Interviewer: The target is BolA-like protein 3 from Cucujiformia: MTTIFRSFLTKLRQATIPTNYTKGILGKKLYCQQSPVTEEQISSILKQKYPLATNITVEDVSGGCGAMFNIFIETNDFKGLTVVKQHRNVYETLKEQIKNIHGLHVETRIPK

The starting antibody Fv, numbered sequentially along each chain, is: VH: QVQLVQSGSELKKPGASVKVSCKASGYTFTDHDMNWVRQAPGQGLEWMGWIKTSTGKPTYAQGFTGRFVFSLDTSVSTAYLQISSLKAEDTAVYYCARTPIDPGESFLFPEGMDVWGQGTTVTVSS VL: DIQMTQSPSTLSASVGDRVTITCRASQSIKNRLAWYQQKPGKAPKLLIYKASTLQSGVPSRFSGSGSGTEFTLTISSLQPDDFATYYCQQVGQLPWTFGQGTKLEIK

Designer: Every structure and binding outcome here is a prediction, with no measured affinity behind it.

Interviewer: Using H: and L: for the antibody's heavy and light chains, and no prefix for the target, what do H:K52R and L:L94Y do?

Designer: They are predicted to weaken binding greatly. In the template, H:K52 in CDR-H2 touches K99 and I101, while L:L94 in CDR-L3 nestles against L30, S62 and M68 and pairs backbones with V61. Larger side chains may crowd these sites, but the variant has no reliable pose to show that.

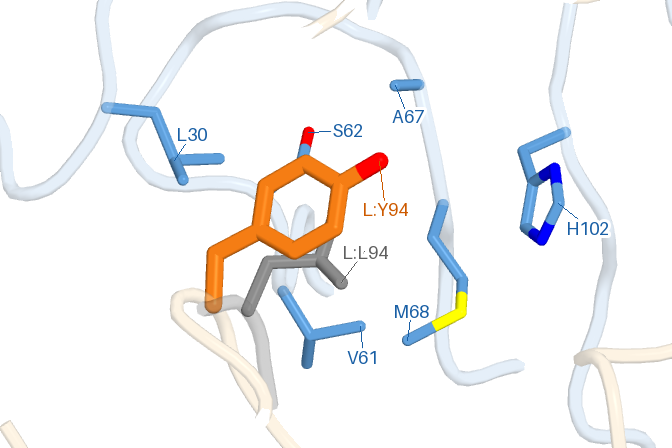
L:L94Y laid onto the template's pose near L30, V61, S62 and M68, with the old side chain gray, the new one orange and target residues blue. These views use one predicted model apiece and draw its polar contacts as dashes; some don't hold up in repeat predictions, and the text doesn't count them.

Interviewer: What about L:R32W with L:G92N?

Designer: This pair is predicted to strengthen binding, and becomes the template. In CDR-L1, tryptophan keeps arginine's contact with H105, offering a broad ring to the histidine. In CDR-L3, asparagine hydrogen-bonds to N70, which glycine only grazed. Together they apparently outweigh a lost salt bridge between L:K30 and E107.

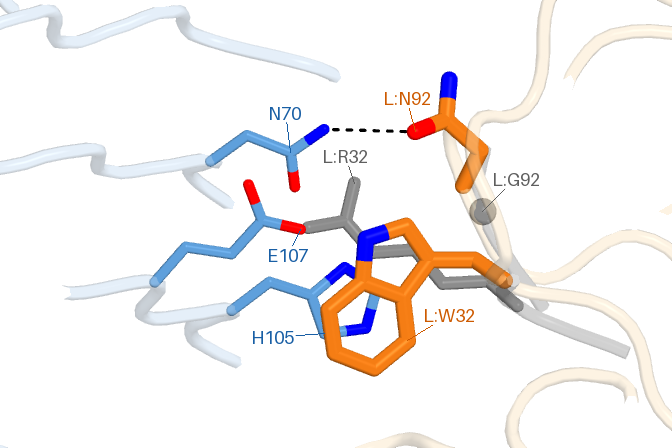
L:G92N and L:R32W with N70, H105 and E107.

Interviewer: And H:G104H with L:L94K?

Designer: Predicted binding weakens sharply, and no trustworthy pose emerges. H:G104 in CDR-H3 had no stable contact to lose. Lysine would put a charge where L:L94 meets the greasy L30 and M68, a plausible but unproven cause.

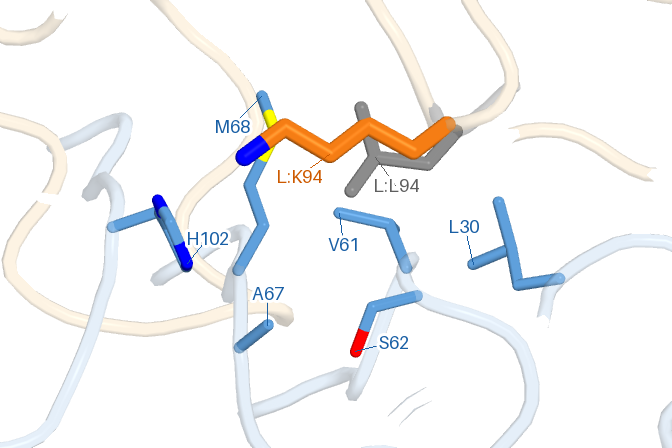
L:L94K laid onto the template's pose near L30, S62 and M68.

Interviewer: How do L:K30Y and L:P95I fare?

Designer: They are predicted to weaken binding. Where lysine only brushed N70, the CDR-L1 tyrosine reaches F8, K11, L12 and E59 in a shifted pose. Isoleucine, though, loses the hold that L:P95 had on L30. Perhaps the proline also shapes CDR-L3 in a way the new contacts cannot replace.

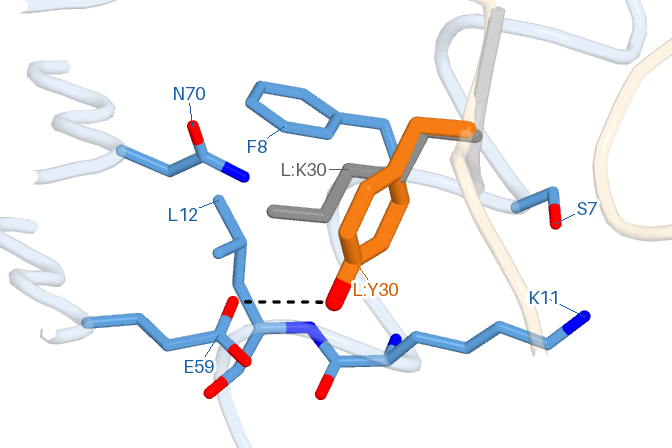
L:K30Y with F8, K11, L12 and E59, the old binder laid onto the new pose.

Interviewer: What happens with H:K57Q, H:E105Y and L:L94I?

Designer: Predicted binding is essentially unchanged, so the template stays. Glutamine in CDR-H2 still engages Q33, and tyrosine in CDR-H3, like the glutamate, only skims the helix around R88. L:I94 keeps L30, S62 and the V61 backbone bond but loses M68, suggesting that a similar aliphatic residue is tolerated.

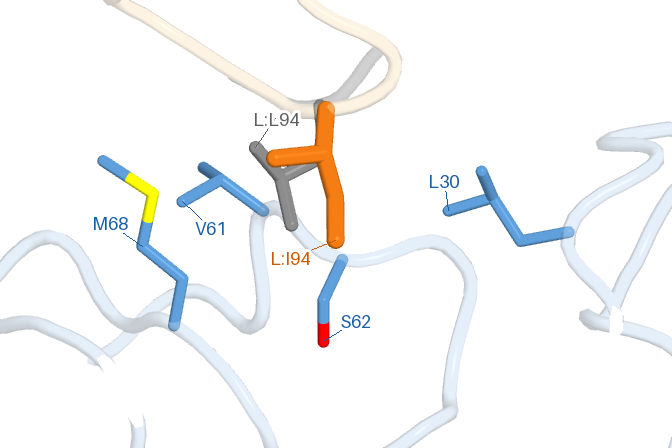
L:L94I with L30, V61, S62 and M68.

Interviewer: And H:T59Y, H:F107M and L:P95W?

Designer: Again, predicted binding hardly moves. The pose shifts, and the CDR-H2 tyrosine lies against A67 and H102, replacing threonine's L30 contact and H102 hydrogen bond. H:M107 in CDR-H3 loses Y91, and L:W95 loses L30. The contacts don't explain why these losses cost so little.

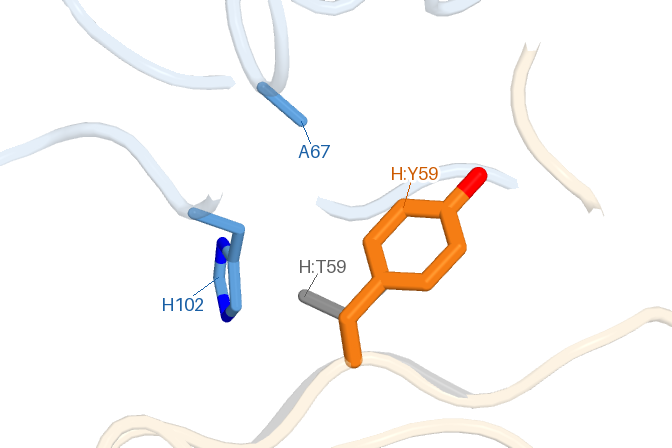
H:T59Y with A67 and H102, the old binder laid onto the new pose.

Interviewer: What comes of H:I51Q with L:L94S?

Designer: Weaker binding is predicted. Either residue at H:51 in CDR-H2 scarcely reaches H102. Serine keeps S62 and the V61 backbone bond but gives up L30 and M68, probably being too small and polar for them. The pose shifts, and framework residue H:Y60 loses its backbone bond to Y31.

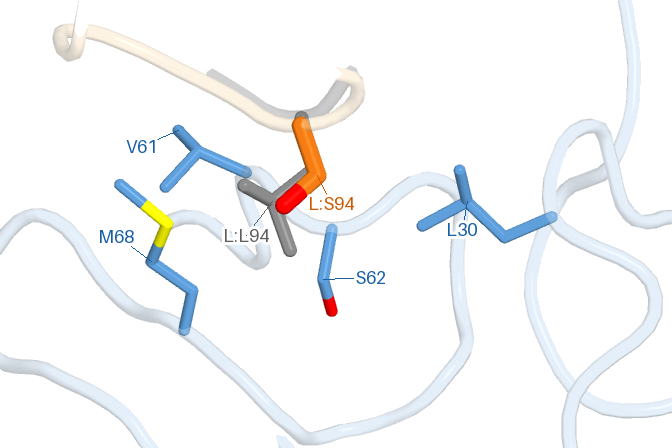
L:L94S with L30, V61, S62 and M68.

Interviewer: How about H:G104N with L:L94P?

Designer: These edits are predicted to weaken binding. Asparagine adds only a glancing touch on R88. Proline retains M68 but loses L30, S62 and the V61 bond. It has no backbone NH to donate, which may account for that missing bond.

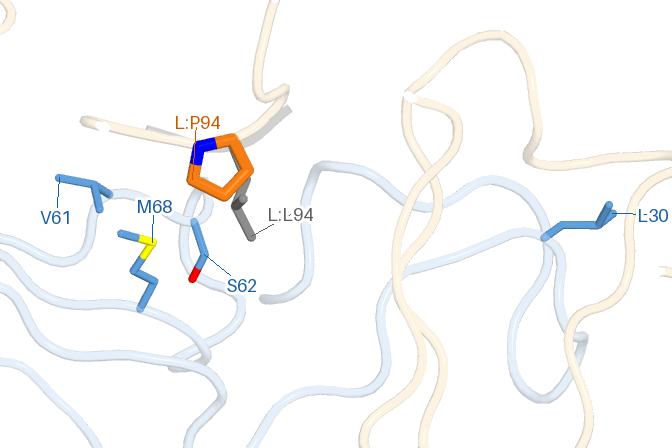
L:L94P with L30, V61, S62 and M68.

Interviewer: Suppose H:G104N comes with H:L108A instead?

Designer: Predicted binding stays level, and neither edit is kept. Asparagine now rests against V84, while H:108 in CDR-H3 is marginal as leucine or alanine. This hints that the proline was the previous design's problem.

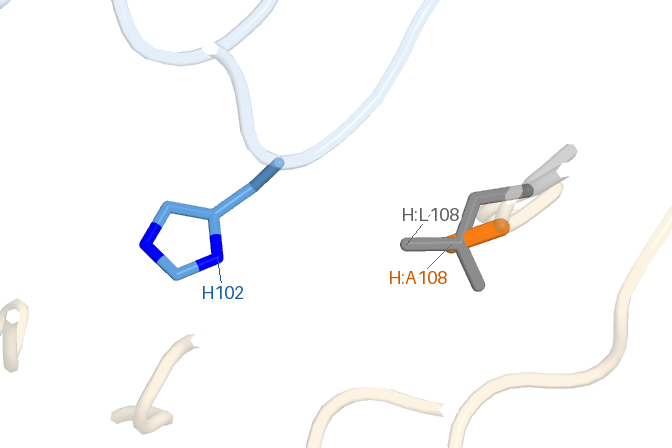
H:L108A beside H102.

Interviewer: What do H:F107Y and L:Q93R do?

Designer: They are predicted to strengthen binding, and both enter the template. In a shifted pose, tyrosine keeps phenylalanine's Y91 contact, adds I98 and hydrogen-bonds to E92. Arginine in CDR-L3 keeps glutamine's V61 contact and forms a salt bridge with E59. Each gains an acidic partner, so either could be responsible.

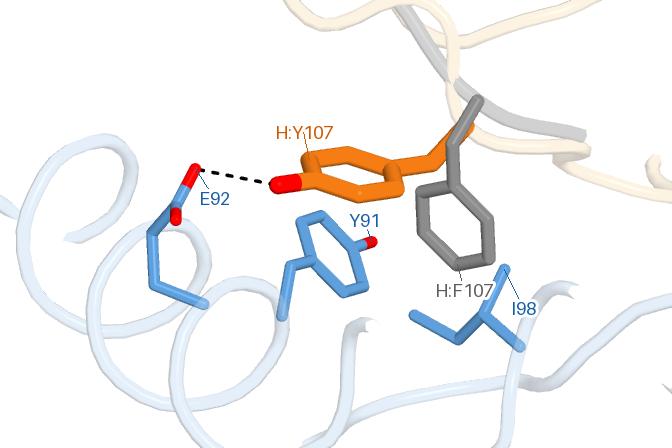
H:F107Y with Y91, E92 and I98, the old binder laid onto the new pose.

Interviewer: And H:E105I with H:F109I, both in CDR-H3?

Designer: Binding is predicted to strengthen, making this the template. In the previous template, glutamate formed a salt bridge with R88 but sat near the like-charged E92. Isoleucine lies against R88 and Y91, so nonpolar contact without repulsion may be the better trade. H:109 remains peripheral, and H:Y107 picks up K95.

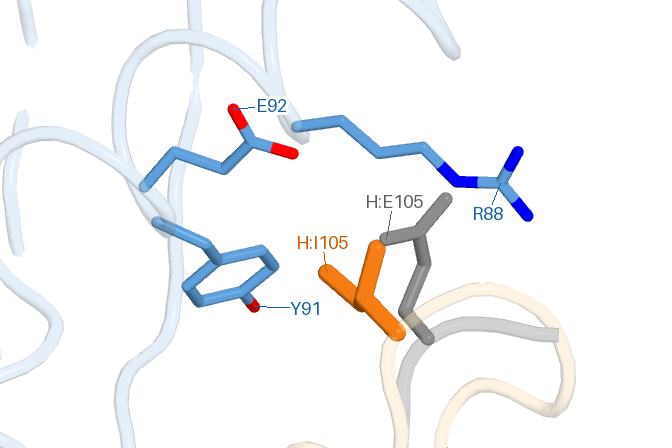
H:E105I with R88, Y91 and E92, the old binder laid onto the new pose.

Interviewer: What about H:D33Y with H:G56N?

Designer: A large weakening of binding is predicted. In CDR-H1, aspartate touched and hydrogen-bonded to H102; tyrosine still touches it but bonds to its backbone. H:56 in CDR-H2 makes no lasting contact either way. The pose shifts, separating H:K52 from I101 and H:Y107 from K95. Tyrosine's bulk or the loss of a flexible glycine could be to blame.

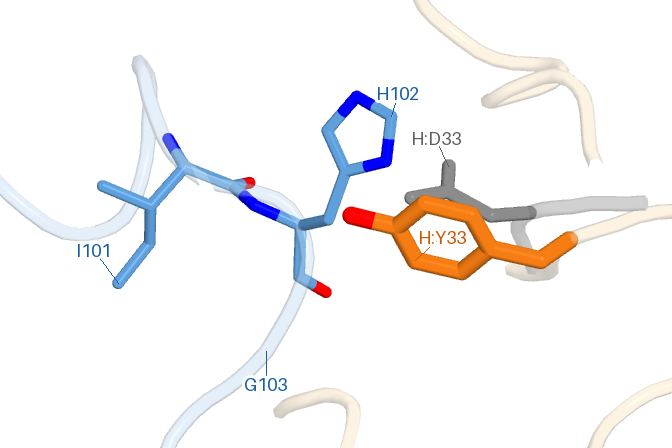
H:D33Y with I101, H102 and G103.

Interviewer: How do H:W50L, H:P58W and H:P110R fare?

Designer: They leave predicted binding about the same and are set aside. In CDR-H2, leucine keeps the H102 contact, while H:W58 trades proline's Y21 contact for Y31, C32 and Q33, hydrogen-bonding to the last. In CDR-H3, arginine loses proline's hold on M68, G103 and H105. Gains and losses may cancel in the shifted pose.

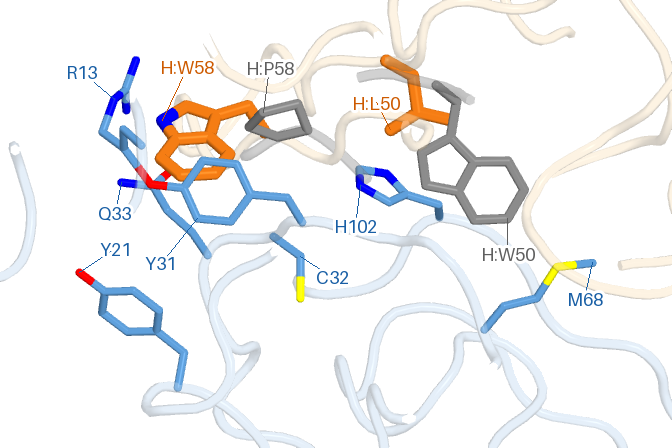
H:P58W and H:W50L with Y21, Y31, C32, Q33 and H102.

Interviewer: And H:G104Q, H:I105P and L:W32T?

Designer: The trio is predicted to weaken binding. Glutamine finds no steady partner where glycine grazed R88. Proline still meets R88 and Y91, threonine still meets H105, and L:K30 regains E107. The contacts leave the drop unexplained, though a stiffer loop or less cover over H105 might matter.

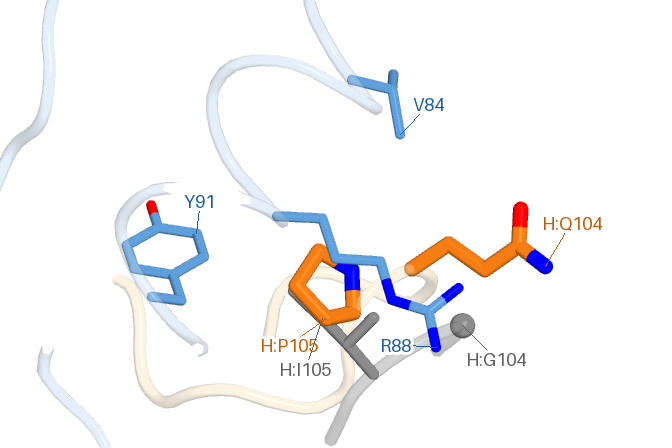
H:I105P and H:G104Q with V84, R88 and Y91, the old binder laid onto the new pose.

Interviewer: What happens with H:K57M, H:G104E and H:S106G?

Designer: They are predicted to strengthen binding greatly, and are kept. Methionine touches Q33 as lysine did. Glutamate leans on V84, and its backbone hydrogen-bonds to R88. H:106 stays out of contact, but glycine may let CDR-H3 settle against the helix, where H:I105 gains V84 and H87. Meanwhile H:D33 loses its H102 bond, and H:Y107 loses K95 and I98. No single edit can take the credit.

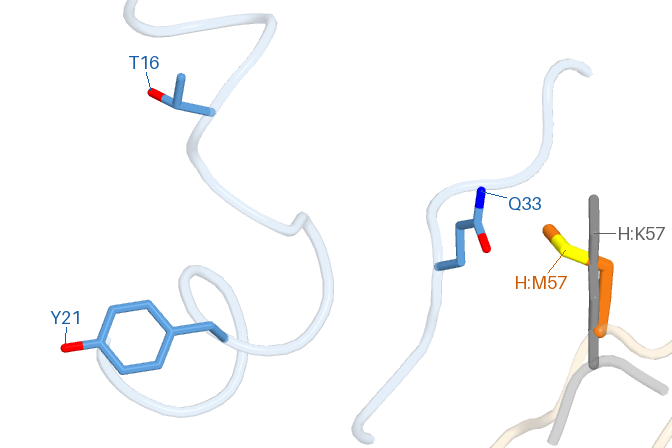
H:K57M with T16, Y21 and Q33.

Interviewer: Where does that leave the antibody?

Designer: That design is the best overall, predicted to bind far more strongly than the start: VH: QVQLVQSGSELKKPGASVKVSCKASGYTFTDHDMNWVRQAPGQGLEWMGWIKTSTGMPTYAQGFTGRFVFSLDTSVSTAYLQISSLKAEDTAVYYCARTPIDPEIGYLIPEGMDVWGQGTTVTVSS VL: DIQMTQSPSTLSASVGDRVTITCRASQSIKNWLAWYQQKPGKAPKLLIYKASTLQSGVPSRFSGSGSGTEFTLTISSLQPDDFATYYCQQVNRLPWTFGQGTKLEIK

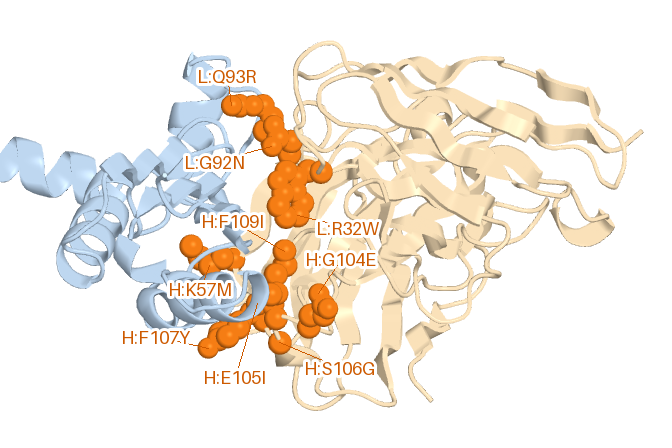
The final complex, with the target pale blue, the binder pale orange and side chains that differ from the start as orange spheres.

Interviewer: So what does this target want from a binder?

Designer: The predictions favor a mid-sized aliphatic residue at L:94, facing L30 and M68, with its backbone free to bond to V61. Beside it, they favor an amide at L:92 for N70 and a positive charge at L:93 for E59. Along the helix from V84 to E92, they favor glutamate at H:104, a hydrophobe at H:105, glycine at H:106 and tyrosine at H:107. L:W32 and H:P110 cover H105, H:W50 and H:K52 hold the loop around H102, and the heavy framework grips K29 and Y31.

They argue against aromatic, charged, small polar or proline residues at L:94, and against pairing H:D33Y with H:G56N. Because the edits come in groups, each single-position preference remains an inference.